# Fitting a minibinder to the loops of NamZ

A protein surface built from loops poses a mixed chemical problem. Charged side chains, exposed backbone and small nonpolar patches lie side by side, and a binder must cover the greasy parts without stranding the polar ones. Here that surface belongs to a bacterial peptidoglycan beta-N-acetylmuramidase NamZ C-terminal domain-containing protein, and the binder is a 76-residue miniprotein.

Target sequence: MPHLSTATVYPGLCLIEGTNLSEGRGTALPFEATGAPWCDADGLARRLNASGLAGVRFRPIRFVPSASKHAGAACAGVQIHVTDRGAFRPVEAGLHVVAAFLADAPDRCAFLPSSWEGRPPHFDLLIGDAAIREGLLAGAEVAELVAGWAESERDFRAERAPFLLY

Starting binder: GYELLVENYPEKGVSAEAYERAKRAAERVLKEFEKEGYSNIFGELFPQSPRKFSLLIIYRDKDGKRKEKQVPIDLN

Every structure and outcome here comes from computation, and none from an experiment. Each mutant is compared with the parent, the best design up to that point. Substitutions always refer to the binder.

## The central strands

The first mutant carries I58H, and its complex with the target is predicted to be far looser than the parent's. On binder strand 3, I58 lies against target D107, R108 and A110. With histidine there, the model finds no reliable placement for the binder. A flat, polar ring may be a poor replacement for a branched hydrocarbon in this spot.

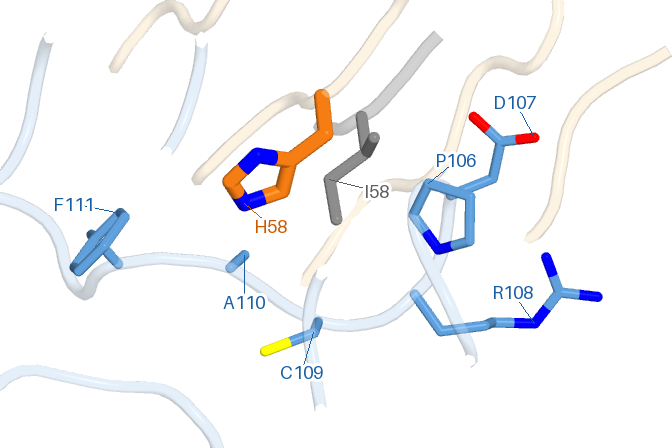
I58H beside target D107, R108 and A110, with the old side chain gray, the new one orange and the target's residues blue. Throughout, dashed lines are the polar contacts of just the one model drawn; the text counts only contacts that most of the models share.

Where F46V is made, predicted affinity slips. F46, on binder strand 2, rests against target L112, a natural pairing of nonpolar groups. Valine is probably too short to cover that leucine, although the mutant's docking is too uncertain to show this directly.

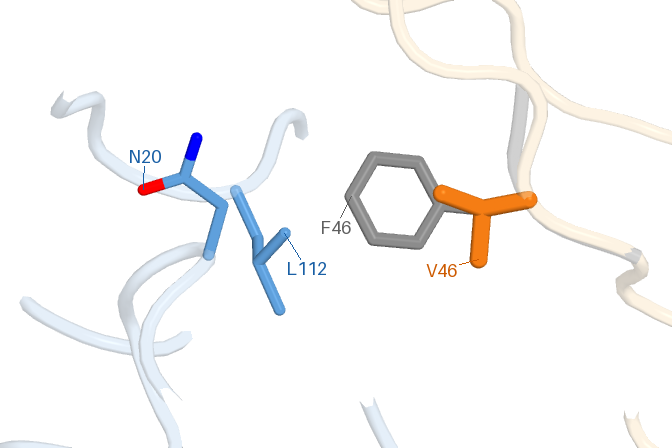
F46V near target N20 and L112, with the mutant laid onto the parent's pose.

The I58V mutant gives a predicted gain in affinity. Valine keeps the contact with target D107 and gives up those with R108 and A110, so the contacts alone do not explain the gain. One inference is that a smaller branched side chain lets the strand settle more comfortably. This mutant becomes the parent.

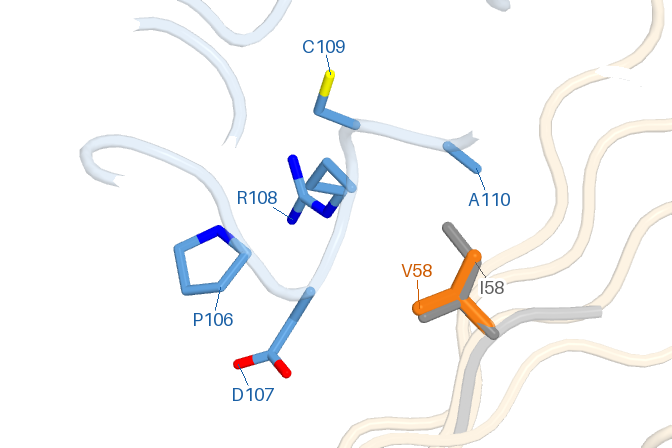
I58V with target residues P106 through A110.

In this model, L5F with L56Y appears to leave the binder much worse at binding. On strand 1, L5 only grazes target W38 and H70, while L56 on strand 3 skims target A110, F111 and P113. Enlarging both leaves no trustworthy complex. Crowding is plausible, but either ring could be responsible.

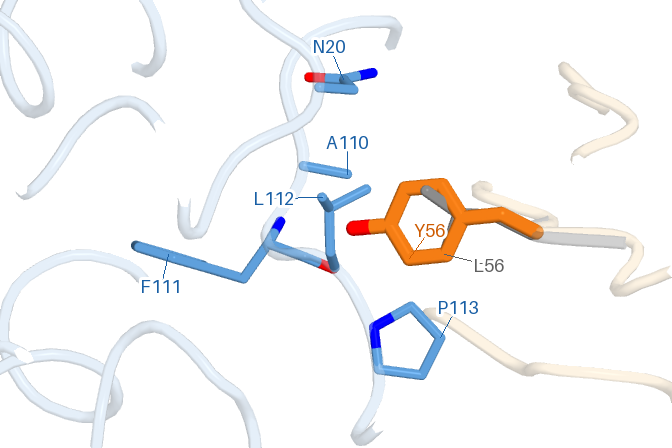
L56Y near target A110, F111 and P113, with the mutant laid onto the parent's pose.

## The binder's loop and the strands around it

Swap in Y9F and E44Q, and the result is predicted to be a stronger binder. Binder loop residue 9 still lies against target S68 and K69 without its hydroxyl. On strand 2, neutral Q44 hydrogen-bonds to target N20, as the glutamate did.

Elsewhere, binder F42 gains contact with target W38 and binder L56 with target P113, while binder E7 loses its side-chain hydrogen bond and packing with target H70. Both substitutions may lower the cost of shedding water, though their effects cannot be separated. Both are carried forward.

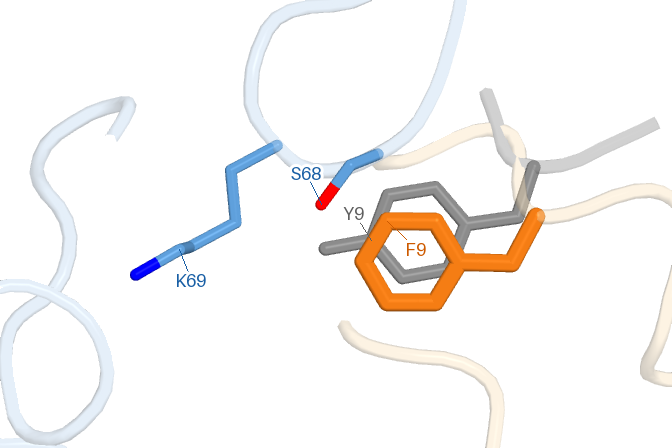
Y9F beside target S68 and K69.

Predicted affinity following N8Y, F46L and V58K turns out far lower. In the parent, loop residue N8 brushes target A71, F46 spans target K69 and L112, and V58 touches target D107. The mutant has no dependable binding mode. Lysine might look like a partner for D107, but it also brings positive charge near target R108. With the other substitutions present, that remains a guess.

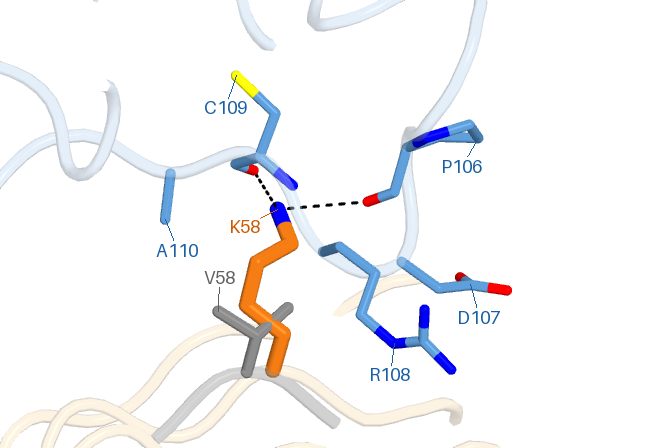
V58K near target D107 and R108.

The complex bearing F9W and R66F is likely to be much looser than the parent's. On binder strand 4, R66 touches target P106 and hydrogen-bonds to the backbone of P106 and C109, bonds that a phenylalanine side chain cannot make. Tryptophan also adds bulk where F9 meets target S68 and K69. Either could explain why the model cannot seat this mutant convincingly.

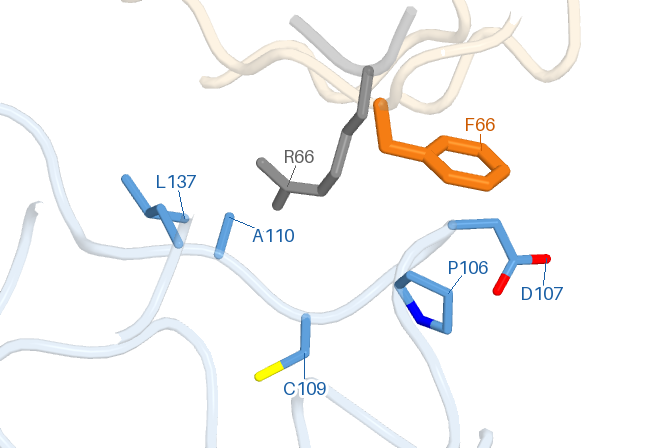
R66F near target P106, C109 and L137.

## Charged contacts and aromatic rings

With E7L, R60Y and Q70M, computed affinity drops. In the binder's loop, L7 still touches target K69 but cannot keep the hydrogen bond to the H70 backbone. On strand 3, Y60 merely leans on target D107, where arginine formed a salt bridge. On strand 4, M70 retains the contact with target P113.

Binder N40 also lets go of target D107, and binder Q44 loses its bond to target N20. New contacts from binder N8 and P10 to target A71 apparently do not repay these polar losses.

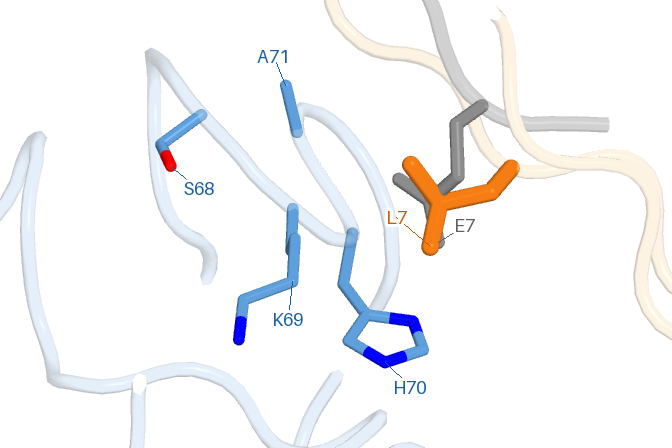
E7L with target S68, K69, H70 and A71.

Combining F9Y with F42W gives a predicted loss of affinity. The restored tyrosine meets target S68 and K69 as before, and W42 on strand 2 touches target W38 and R108 just as phenylalanine did. These unchanged partners do not explain the loss, which could come from the returning hydroxyl, the larger ring or both.

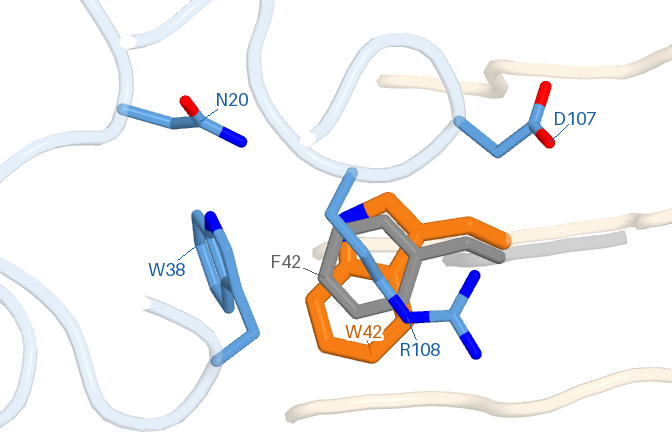
F42W near target W38 and R108.

The trio E3D, E7D and S54G appears, in the model, to leave the binder worse at binding. D3 on strand 1 keeps the salt bridge to target R108, and D7 keeps its contacts with target K69 and the H70 backbone. Binder L5 even gains target H70, while binder N8 and P10 reach target A71.

Position 54, on strand 3, has no lasting contact with the target in either form. The contacts offer no clear cause, though shorter acids may strain the geometry and glycine can destabilize a strand.

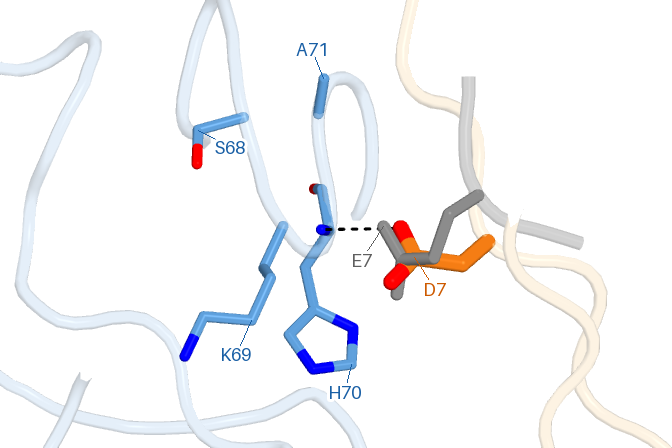
E7D beside target K69 and H70.

Introduce L5F and F42Y, and the binder is expected to hold the target more tightly. Binder residue 5 trades leucine's contact with target W38 for a ring against target H70 and A73. Y42 stays against target R108 and now hydrogen-bonds to W38, showing how tyrosine can offer both a flat face and a polar tip.

The pair is kept in the parent, with the credit undivided. Because F5 is accommodated here, the earlier L5F and L56Y loss may reflect Y56 or the different surrounding sequence.

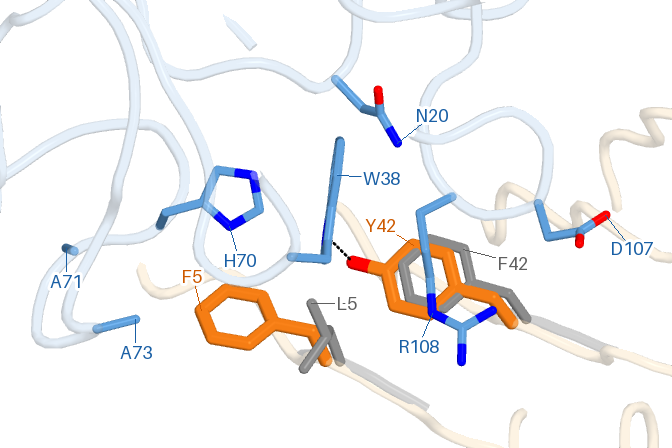
F42Y and L5F near target W38, H70, A73 and R108.

## Around target K69 and D107

After F46W and Q48L, both on strand 2, modelled affinity turns out far lower. W46 keeps the contacts with target K69 and L112 and adds target N20. L48 has no persistent partner, where glutamine had a faint contact with target S115. The larger ring may fit awkwardly, or the leucine may be left exposed. In either case, an added contact does not guarantee a better interface.

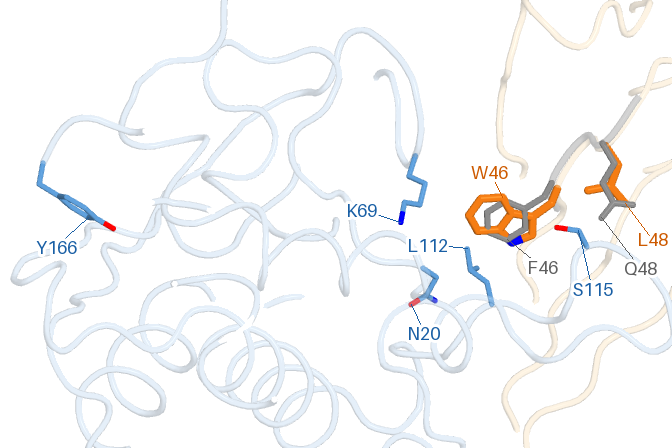
F46W and Q48L near target N20, K69, L112 and S115.

The target is likely to form a looser complex with the binder bearing E3D, F9R and R60Y. D3 preserves the salt bridge to target R108. R9 hardly reaches target S68 and leaves K69, perhaps because like charges repel. Y60 again reduces the salt bridge with target D107 to simple contact, and binder N40 again loses its hold there. This repetition suggests that R60 helps position N40.

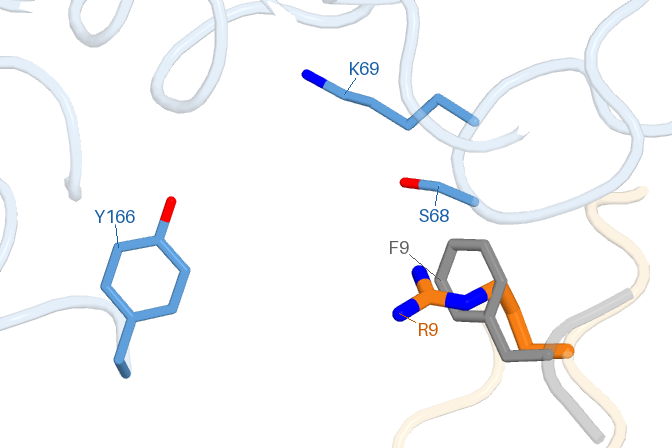
F9R near target S68 and K69.

When V58N is made alone, predicted affinity falls steeply. Asparagine loses valine's contact with target D107, finds no stable replacement, and the binder docks in a different orientation. Asparagine is close to valine in size, but it is polar and less suited to a strand. Together with the other mutants at 58, this points to a preference for a compact, branched, nonpolar residue.

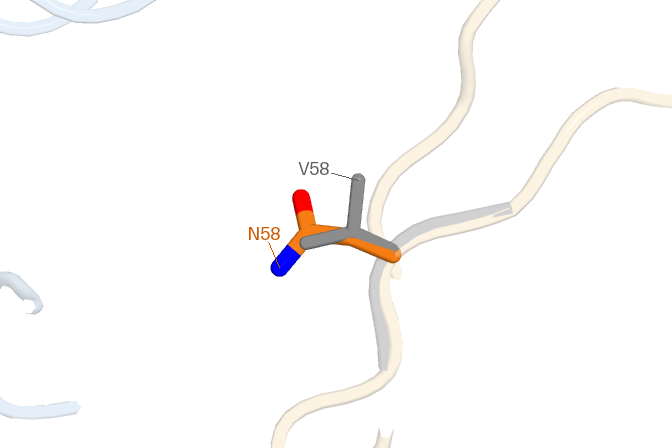
V58N with the parent laid onto the mutant's pose, where no target residue is near enough to be drawn.

## Strand 4 and the contacts near target W38

The mutant with K31E, E68Q and Q70S shows a predicted affinity gain. On binder strand 4, Q68 exchanges the glutamate's contact with target A110 for a hydrogen bond to the backbone of target F111. Unlike a carboxylate, an amide can donate such a bond as well as accept one.

The smaller S70 still touches target P113, while binder R66 loses its packing against target P106. Residue 31, in binder helix 1, has no regular target contact before or after. The new bond is a plausible cause, though it is not tested alone, and all three substitutions join the parent.

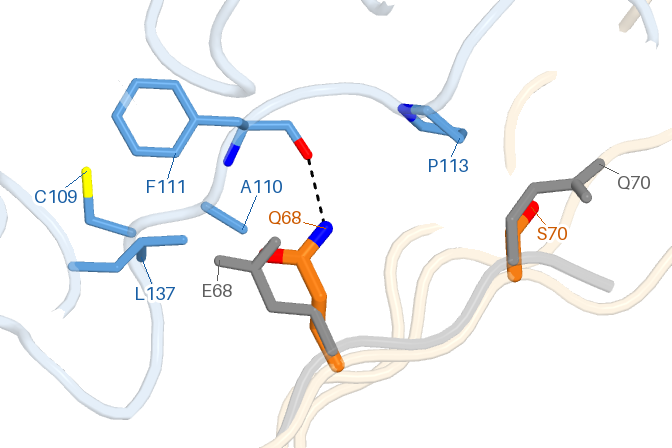
E68Q and Q70S near target A110, F111 and P113.

By the model's reckoning, Y42T with Q68V leaves the binder much worse at binding. T42 still touches target R108 and bonds to the D107 backbone, but abandons target W38. V68 sits against target A110 and cannot make glutamine's bond to F111. Binder F5 also shifts from target H70 and A73 to P37 and W38, perhaps into space the tyrosine has vacated.

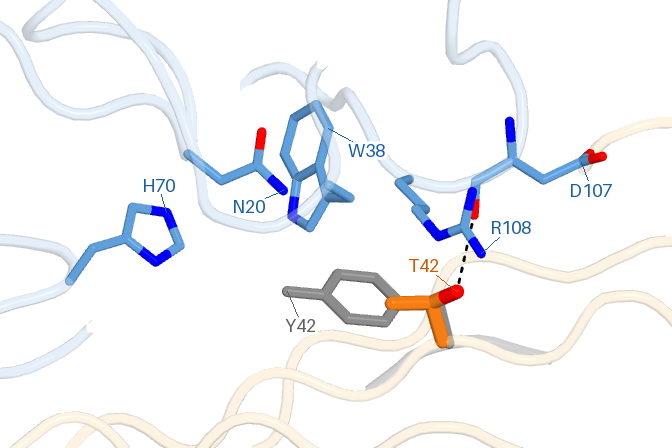
Y42T near target W38, D107 and R108.

Put in F5K, N40D and Q44F, and the prediction is a far weaker binder, with no credible docked structure. Lysine removes the ring that lay against target H70 and A73. Aspartate puts a negative charge in the binder loop where N40 hydrogen-bonded to the acidic target D107. Phenylalanine cannot make Q44's bond to target N20. Any of these could contribute.

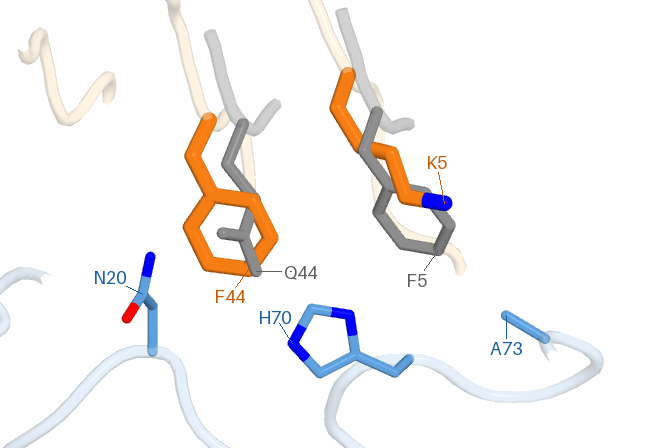
Q44F and F5K near target N20, H70 and A73.

## The whole interface

The best design overall carries L5F, Y9F, K31E, F42Y, E44Q, I58V, E68Q and Q70S. It is predicted to bind far better than the starting design, and its interface is modelled with confidence.

Final binder: GYELFVENFPEKGVSAEAYERAKRAAERVLEEFEKEGYSNIYGQLFPQSPRKFSLLIVYRDKDGKRKQKSVPIDLN

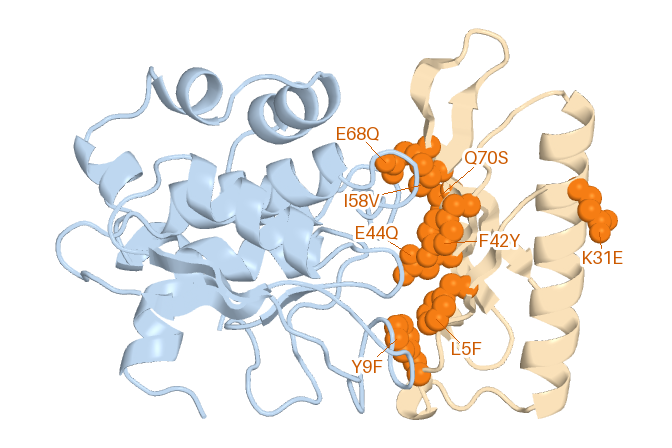
The final complex, with the target pale blue, the binder pale orange and the side chains that differ from the start as orange spheres.

The predictions favor a binder that answers the target's charges and exposed backbone. Binder E3 pairs with target R108, while binder R60 and N40 hold target D107. Hydrogen bonds run from binder E7 to the backbone of target H70, from binder R66 to that of P106 and C109, and from binder Q68 to that of F111. A neutral amide at binder 44 suits target N20.

Among these polar contacts, the model favors rings of moderate size: phenylalanine at binder 5 for target H70 and A73, at 9 for S68 and K69, and at 46 for K69 and L112, with tyrosine at 42 for W38 and R108. Valine is the preferred residue at binder 58, leucine at 56 meets target N20 and A110, and serine at 70 suffices for target P113.

The clearest things to avoid are a polar residue at 58 and a short side chain at 46. Mutants that put tryptophan at 9, 42 or 46, shorten the acids at 3 and 7, or replace the arginines at 60 or 66 are also predicted to bind less well, although each of those lessons rests on substitutions made in combination.